# Fitting a helical minibinder to a PTS sugar transporter subunit IIA

How do you cover exposed hydrophobic side chains without stranding the charged groups around them? That is the problem posed by this site on PTS sugar transporter subunit IIA from Lactobacillales, where leucine, isoleucine and phenylalanine lie among acidic and basic residues. The structures and binding effects here are all model predictions, so experiments might show something different.

Target: MIDSDVIHKEIIFLNKELDNKISIVDYILEEAKKNNLISVKDDLKKAVLEREEQISTSIGFDIAMPHGKSDTVLQPFVAFLRTKEGIYWDKDSDETVRMIFLIAVPSENKDNMHLKFISEISKKLLDDEFRQKLLTEENENEVYKLLQSIKQK

Starting binder, 63 residues: MSEEEERIILGKYDLFDAEDFLRFILDVLAENVDEDDPEAAEFLRRVREKVEERERRRRRRRR

Folding the sequences together gives this model.
């Protein structure tokens, strides 16, 4: 456990032209598989989408937090994806989402990194300046630094 | 005390339980908001509305 960092530059995506929940989740998990964060895409995809269908994870202000756990997750991770345009995450909502935090853990997750991350990002989301930086930053390394700053308290 | 009762007392949230996810976020926001900051207060208000609406819809899911 030398580095319990769940944020990876390889799964930070900016200005993607994806316009629906399923394609966004599929895209993120395909890239996570390419980067050896998961062994089987479809198991985690099913877990994430089944959880999402119970109660949507959009929380307002352009943000959704799809999440799941699966034996096929090789290490905990959080992916960040910003869409180019606001998209309708929920069928019955007139609000859009642009920022997706996909949170994945192994089925036998021994620490609560997902609780810690969700708590810390939620606190940061109260700060309008932080939200605007995530919406507008065009440099993936700067987004990585912003997300890393959540852990370094 | 049963194992289930102890788990409920010691741990308040299971984030892979759909209702617990939203309640956790709402509780974190409510505990950390500066209510004299109108933008932060509005953020909390809108998240609370979404959580409450979604919990009402889940309870009515049979239709």
């Amino acid at each position: 456990m030398i580095d319990s960092d769940v944020i990876h530059k390889e799964i930070i995506f900016l200005n993607k032209e994806l316009d629906n929940k399923i394609s966004i989740v599929d895209y993120i998990l395909e890239e996570a598989k390419k980067n050896n964060l998961i062994s089987v895409k479809d198991d985690l995809k099913k877990a994430v989408l089944e959880r999402e269908e119970q109660i949507s994870t959009s929380i307002g202000f352009d943000i959704a937090m799809p999440h799941g756990k699966s034996d096929t997750v090789l290490q905990p991770f959080v992916a960040f994806l910003r869409t180019k345009e606001g998209i309708y995450w929920d069928k019955d909502s007139d609000e859009t989402v642009r920022m997706i935090f996909l949170i994945a853990v192994p089925s036998e997750n021994k620490d609560n990194m997902h609780l810690k991350f969700i708590s810390e990002i939620s606190k940061k989301l109260l700060d309008d300046e932080f939200r605007q930086k995530l919406l507008t930053e065009e440099n993936e390394n700067e987004v990585y630094k912003l997300l890393q700053s959540i852990k370094q308290k | 005390m049963s194992e289930e009762e102890e788990r409920i007392i010691l741990g308040k949230y299971d984030l892979f339980d759909a209702e617990d996810f939203l309640r956790f976020i709402l509780d974190v926001l409510a505990e950390n908001v500066d209510e004299d900051d109108p933008e932060a207060a509005e953020f909390l208000r809108r998240v609370r509305e979404k959580v409450e609406e979604r919990e009402r819809r889940r309870r009515r899911r049979r239709r």

Each mutant is built on the running best and compared with it. Mutated residues belong to the binder, and the residues they touch belong to the target.

## 1. Phe21Met/Phe43Ala/Arg57Ala

Phe21, in helix 2, rests against Thr57, Met65 and His67. In helix 3, Phe43 meets Phe61, Leu125 and Arg131, while Arg57 forms a salt bridge with Asp92.

Computed binding drops sharply, and no reliable complex emerges. Removing both aromatic rings probably empties too much hydrophobic interface, though the three mutations cannot be separated.

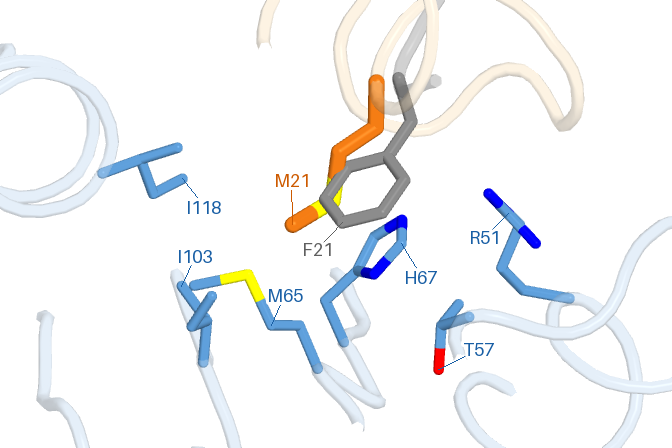
Phe21Met near target Thr57, Met65 and His67, with the old side chain gray, the new one orange and target residues blue. These views use one predicted model apiece and draw its polar contacts as dashes; a bond that most other predictions lack is treated as absent in the text.

## 2. Ile25Asp/Phe43Leu

Ile25, in helix 2, touches Ile118, and Phe43 occupies the patch around Phe61 and Leu125.

This mutant is predicted to bind far more weakly, with no dependable placement. Aspartate would be costly to bury beside isoleucine, and leucine may be too small to replace the ring. The starting design remains the running best.

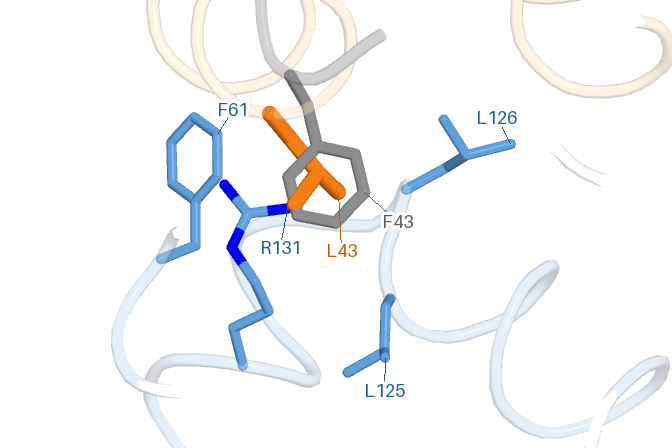
Phe43Leu, laid onto the earlier pose, with target Phe61, Leu125, Leu126 and Arg131.

## 3. Asp17Pro/Ala18Pro/Val28Ile

Asp17 is a loop residue with no lasting target contact. Ala18, at the start of helix 2, touches Arg51 and Ile55 and makes a backbone hydrogen bond to Arg51. Val28 lies against Ser119, Ser122 and Lys123.

Computed binding goes up, and all three mutations enter the running best. Pro18 keeps alanine's contacts and adds Gln54, Ile28 touches Ser119 and Ser122, and Pro17 stays clear. Binder Phe43 also reaches target Leu126. The prolines may stiffen the entry to the helix, but no mutation can be credited individually.

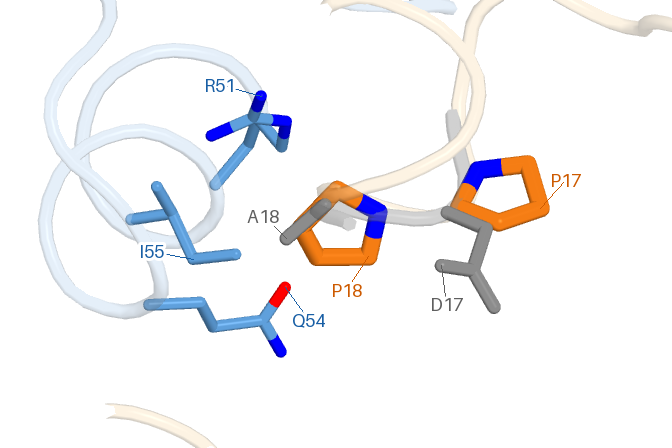
Ala18Pro and Asp17Pro with target Arg51, Gln54 and Ile55.

## 4. Ile25Phe/Phe43Leu/Arg54Lys

Ile25 now contacts Met65, and Phe43 spans Phe61, Leu125, Leu126 and Arg131. Arg54, in helix 3, lies along Ile55 and Ser56, hydrogen bonds to the Ser58 backbone and pairs with Asp90.

The mutant is predicted to bind much worse. Lys54 keeps the salt bridge and hydrogen bonds to Ser56 and Ser58. Phe25 reaches Ile59, Phe61, Ser122 and Leu125, while Leu43 retains only Phe61. A ring at 25 apparently cannot make up for the one lost at 43, and may itself disturb the fit.

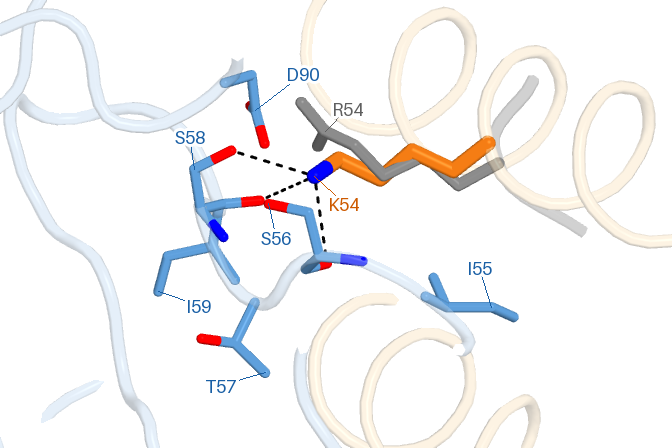
Arg54Lys beside target Ile55, Ser56, Ser58 and Asp90.

## 5. Leu15Pro/Val51Ser

Leu15, in the loop before helix 2, touches His114 and Leu115 and makes a backbone hydrogen bond to His67. Val51, in helix 3, has no regular partner on the target.

The pair is predicted to bind more tightly and is carried forward. Neither new residue holds a target contact, but the loop rearranges. Binder Phe16 leaves target His67, Gly68 and Lys69 for Leu115 and Ile118, and binder Asp14 hydrogen bonds to target Asn112. Proline may favor a loop shape that seats the neighboring ring on hydrophobic surface, although Ser51 could contribute.

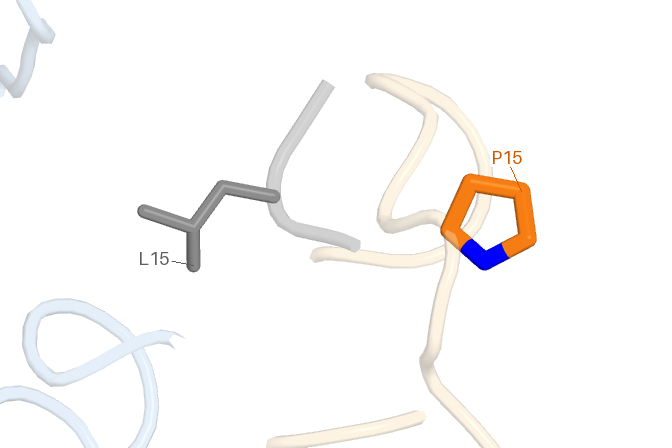
Leu15Pro, with the old binder laid onto the new pose and no target residue close enough to draw.

## 6. Glu6Val/Arg57Gly

Glu6, in helix 1, hydrogen bonds to Ser119 and forms a salt bridge with Lys123, despite the like charge of nearby Glu120. Arg57 only grazes Asp92.

Computed binding falls steeply. Val6 just brushes Ser119, Gly57 makes no lasting contact, and binder Phe16 and Ile25 both lose target Ile118. Valine cannot replace the carboxylate's polar bonds, which is a likely cost, and glycine may also loosen helix 3.

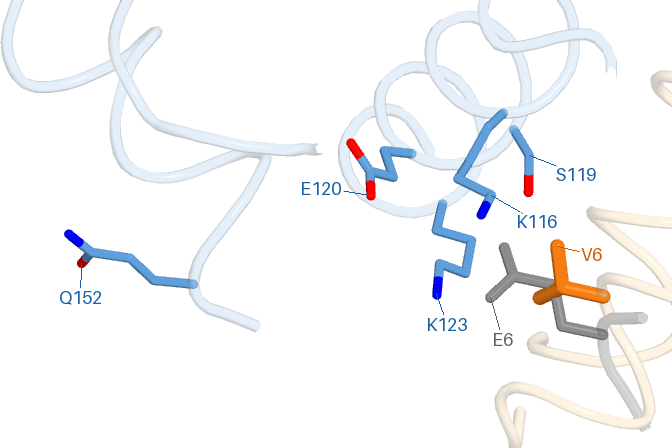
Glu6Val among target Lys116, Ser119, Glu120 and Lys123.

## 7. Asp14Tyr/Arg46Lys

Asp14 hydrogen bonds from its loop to Asn112, and Arg46, in helix 3, leans on Phe61.

This combination is predicted to bind more weakly. Tyr14 touches Asn112 without the hydrogen bond, and Lys46 still meets Phe61. The missing bond is the visible loss, though lysine may also cover the ring less well than arginine.

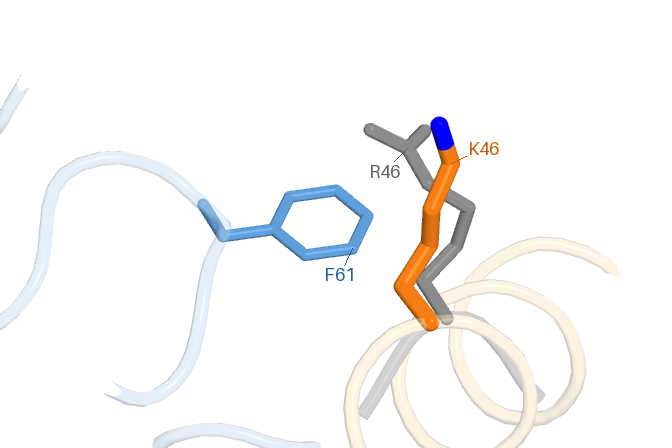
Arg46Lys next to target Phe61.

## 8. Phe24Leu/Leu29Val/Arg58Tyr

In helix 2, Phe24 contacts Leu115 and Ile118, and Leu29 contacts Ser122 and Leu126. Arg58, in helix 3, has no persistent partner.

Computed binding goes down by a wide margin. Leu24 and Val29 keep the same partners, and Tyr58 gains Gln54 and Ile55. However, binder Ala40 loses target Leu126, and binder Phe43 loses target Leu125. Valine, shorter and less suited to a helix, may unsettle this end of the interface.

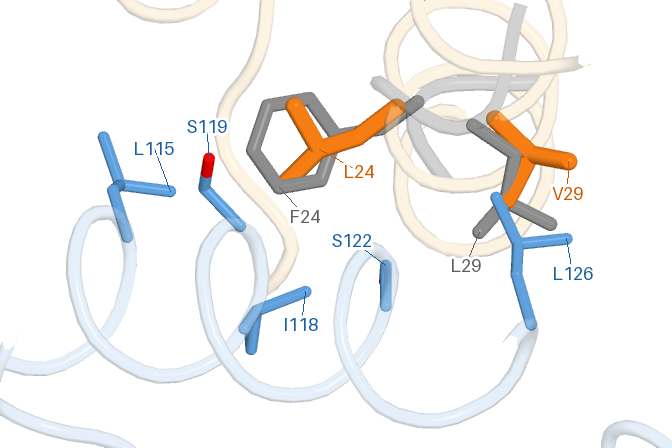
Phe24Leu and Leu29Val with target Leu115, Ile118, Ser122 and Leu126.

## 9. Phe24His/Leu29Pro

The same two helix 2 residues change, Phe24 from its seat on Leu115 and Ile118, and Leu29 from Ser122 and Leu126.

The prediction is for far weaker binding, without a trustworthy bound structure. Proline this deep into a helix breaks its backbone hydrogen bonding, and histidine is a polar match for aliphatic partners. Either could be responsible.

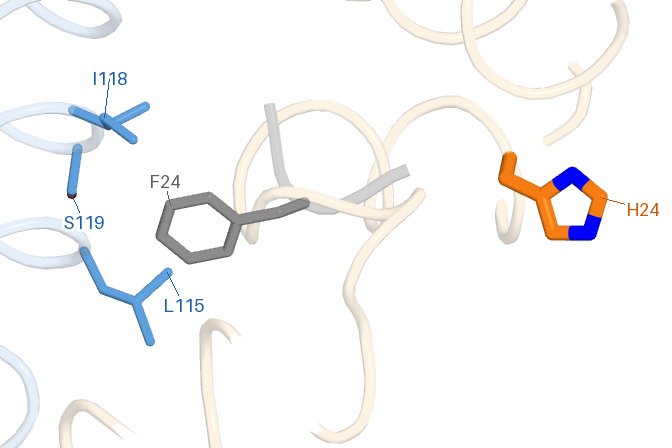
Phe24His, laid onto the earlier pose, near target Leu115, Ile118 and Ser119.

## 10. Pro18Ala/Lys50Leu

Pro18 touches Arg51 and Gln54. Lys50, in helix 3, runs along Ser58, Ile59 and Gly60 and forms a salt bridge with Glu95.

Computed binding is essentially unchanged, so the running best stands. Ala18 keeps proline's partners, while Leu50 touches only Ile59. Unless the effects cancel, neither Pro18 nor this exposed salt bridge matters much.

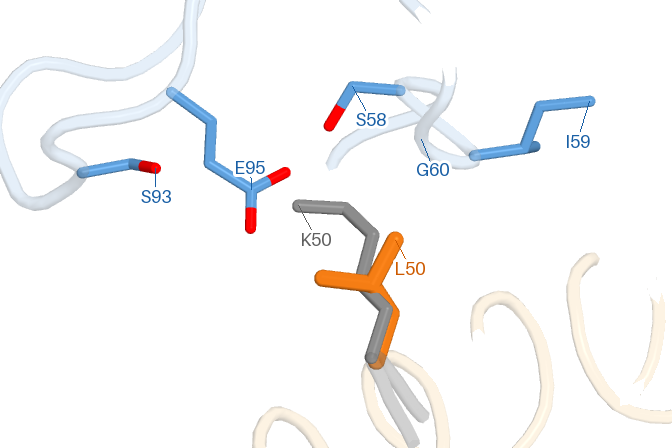
Lys50Leu with target Ser58, Ile59, Gly60 and Glu95.

## 11. Leu22Ile/Phe43Tyr

Leu22, in helix 2, sits against Ile59. Phe43 covers Phe61, Leu125, Leu126 and Arg131.

The mutant is predicted to bind far worse. Ile22 only skims Ser58 and Ile59, Tyr43 loses Leu126, and binder Ile25 slips off target Ile118. Both substitutions look conservative, but a shifted branch point or an added hydroxyl may be enough to spoil close hydrophobic packing.

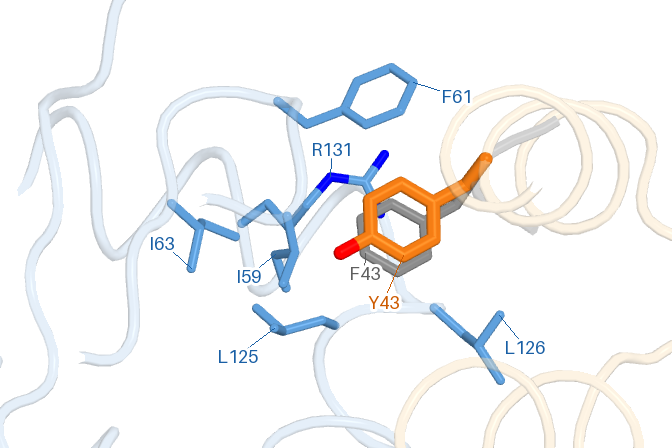
Phe43Tyr among target Phe61, Leu125, Leu126 and Arg131.

## 12. Tyr13Phe/Ile28Trp

Tyr13, in the loop, makes glancing contact with Leu115, and Ile28 rests on Ser119.

Computed binding plunges, and the binder cannot be placed with confidence. Valine and isoleucine both fit at 28, so tryptophan is plausibly too bulky against the target helix. The loss of the Tyr13 hydroxyl is not tested separately.

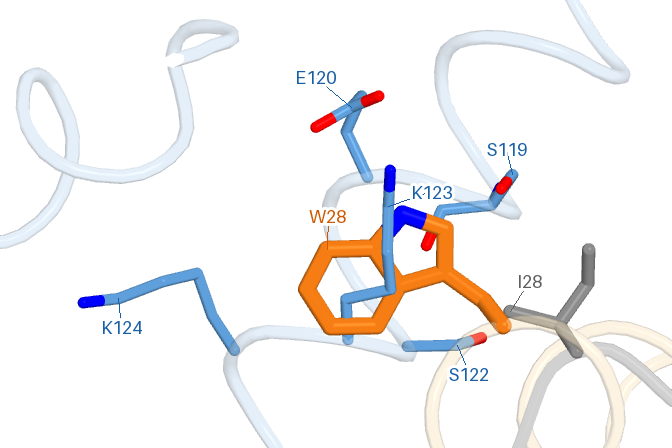
Ile28Trp, laid onto the earlier pose, beside target Ser119, Ser122 and Lys123.

## 13. Phe24Val/Phe43His/Arg46Leu

Phe24 lies on Leu115 and Ile118. Phe43 and Arg46 share Phe61, with Phe43 also reaching Leu125, Leu126 and Arg131.

These mutations are predicted to bind much more weakly, and no convincing complex forms. Valine may be too short at 24 and histidine too polar at 43, weakening two hydrophobic patches together. The part played by Leu46 is unclear.

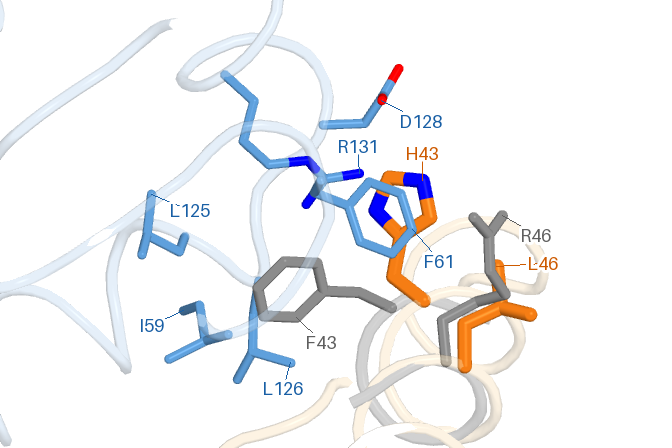
Phe43His and Arg46Leu, laid onto the earlier pose, near target Phe61, Leu125, Leu126 and Arg131.

## 14. Phe24Leu/Arg63Gln

Phe24 again starts against Leu115 and Ile118. Arg63, the binder's last residue, makes no sustained contact.

This pair is predicted to bind better and becomes the running best. Leu24 keeps both partners and Gln63 stays free, so the contacts do not explain the gain. Leucine may simply fit more comfortably. Its success here also points to Val29 or Tyr58 as the trouble in mutant 8.

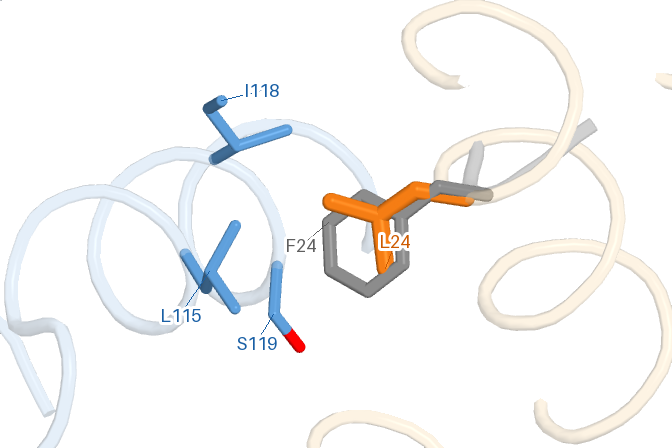
Phe24Leu with target Leu115, Ile118 and Ser119.

## 15. Leu29Val/Lys50Leu

Leu29 touches Ser122 and Leu126, while Lys50 touches Ile59 and pairs with Glu95.

Computed binding goes down sharply. Val29 loses Ser122, Leu50 keeps only Ile59, and binder Val33 and Ala40 both leave target Leu126. Since Lys50Leu is tolerated in mutant 10, valine is the likelier cause. As in mutant 8, shortening residue 29 seems to loosen the packing around target Leu126.

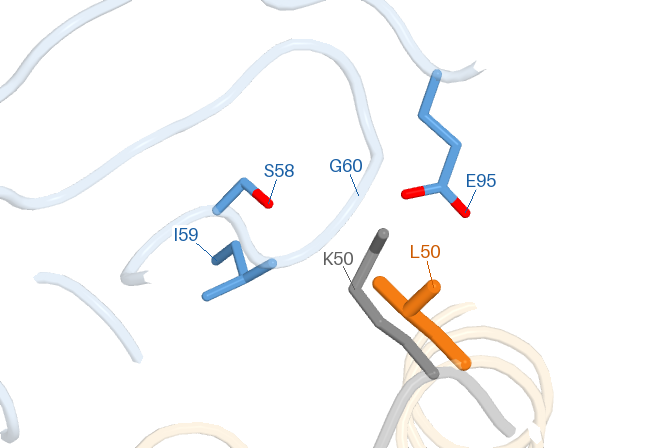
Lys50Leu near target Ile59, Gly60 and Glu95.

## 16. Asp37Asn/Glu42Ala

Asp37, in the loop before helix 3, has no stable target contact. Glu42, within that helix, is only marginally in touch with Phe61.

Computed binding stays about level, and neither mutation is kept. Asn37 remains clear of the target and Ala42 still grazes Phe61, suggesting that these peripheral charges contribute little.

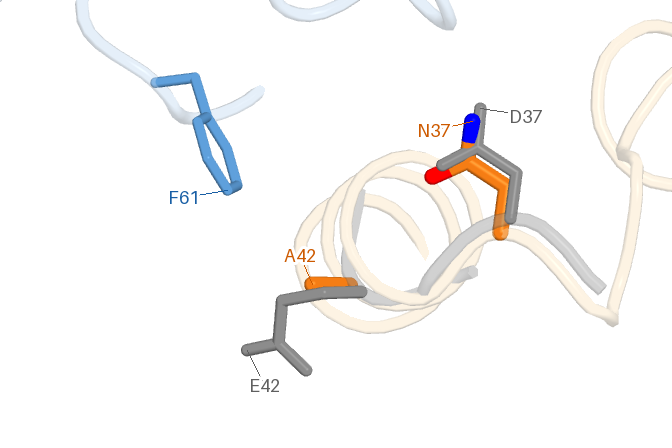
Glu42Ala and Asp37Asn with target Phe61.

## 17. Leu10Lys/Phe16His/Leu29Phe

Leu10, in helix 1, contacts Leu115 and Lys116. Phe16 lies against His114, Leu115 and Ile118, with a backbone hydrogen bond to Arg51. Leu29 meets Ser122 and Leu126.

The mutant is predicted to bind far more weakly and finds no credible binding position. Lys10 would put a positive charge near Lys116, His16 would make a hydrophobic contact more polar, and Phe29 may crowd its site. Any of these could contribute.

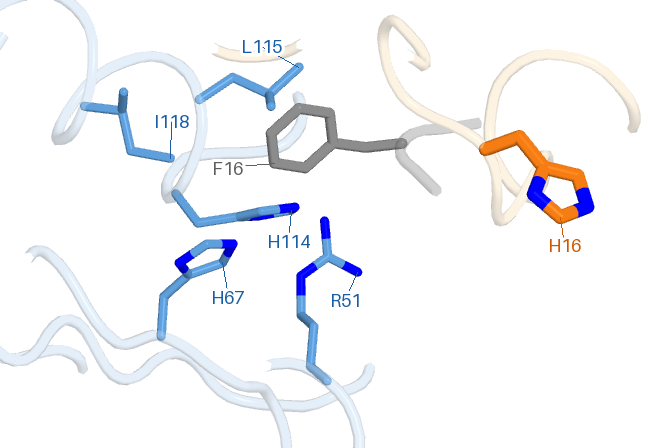
Phe16His, laid onto the earlier pose, among target Arg51, His114, Leu115 and Ile118.

## What this target wants from a binder

The best design overall is mutant 14, carrying Leu15Pro/Asp17Pro/Ala18Pro/Phe24Leu/Val28Ile/Val51Ser/Arg63Gln. It has a confidently modelled interface and is predicted to bind far more tightly than the start.

Final binder: MSEEEERIILGKYDPFPPEDFLRLILDILAENVDEDDPEAAEFLRRVREKSEERERRRRRRRQ

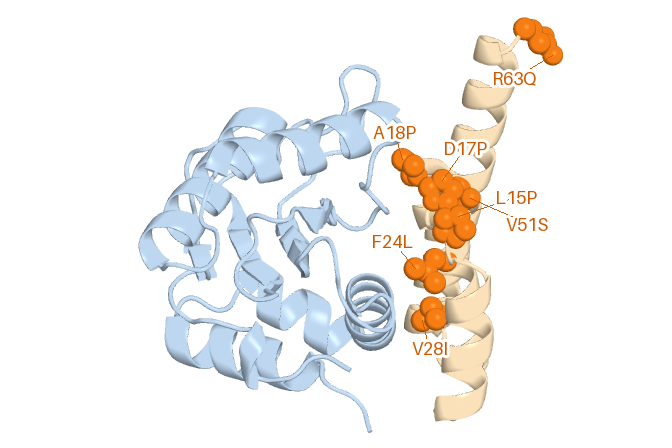
The final complex, with the target pale blue, the binder pale orange and side chains that differ from the start as orange spheres.

The predictions favor closely fitted hydrophobic side chains along the target helix that runs through Leu115, Ile118 and Leu126. Binder Leu10, Phe16, Leu24 and Ile25 cover the Leu115 and Ile118 end, with a medium aliphatic residue at 28 and leucine at 29 continuing toward Leu126. Binder Phe21 and Leu22 meet target Ile59, and Phe21 also reaches Met65 and His67. Binder Phe43 fills the patch at target Phe61, Leu125 and Leu126, and every mutant replacing it fares much worse, though always alongside other mutations.

Around the rim, the predictions favor keeping binder Glu6 between target Lys116 and Lys123, and binder Asp14 by target Asn112. Binder Pro15 accompanies a favorable loop arrangement, while positions 18, 37, 42 and 50 appear more forgiving. The changes they disfavor are polar or charged groups on the hydrophobic face, a large ring at 28, valine or proline at 29, and even modest reshaping of Phe43.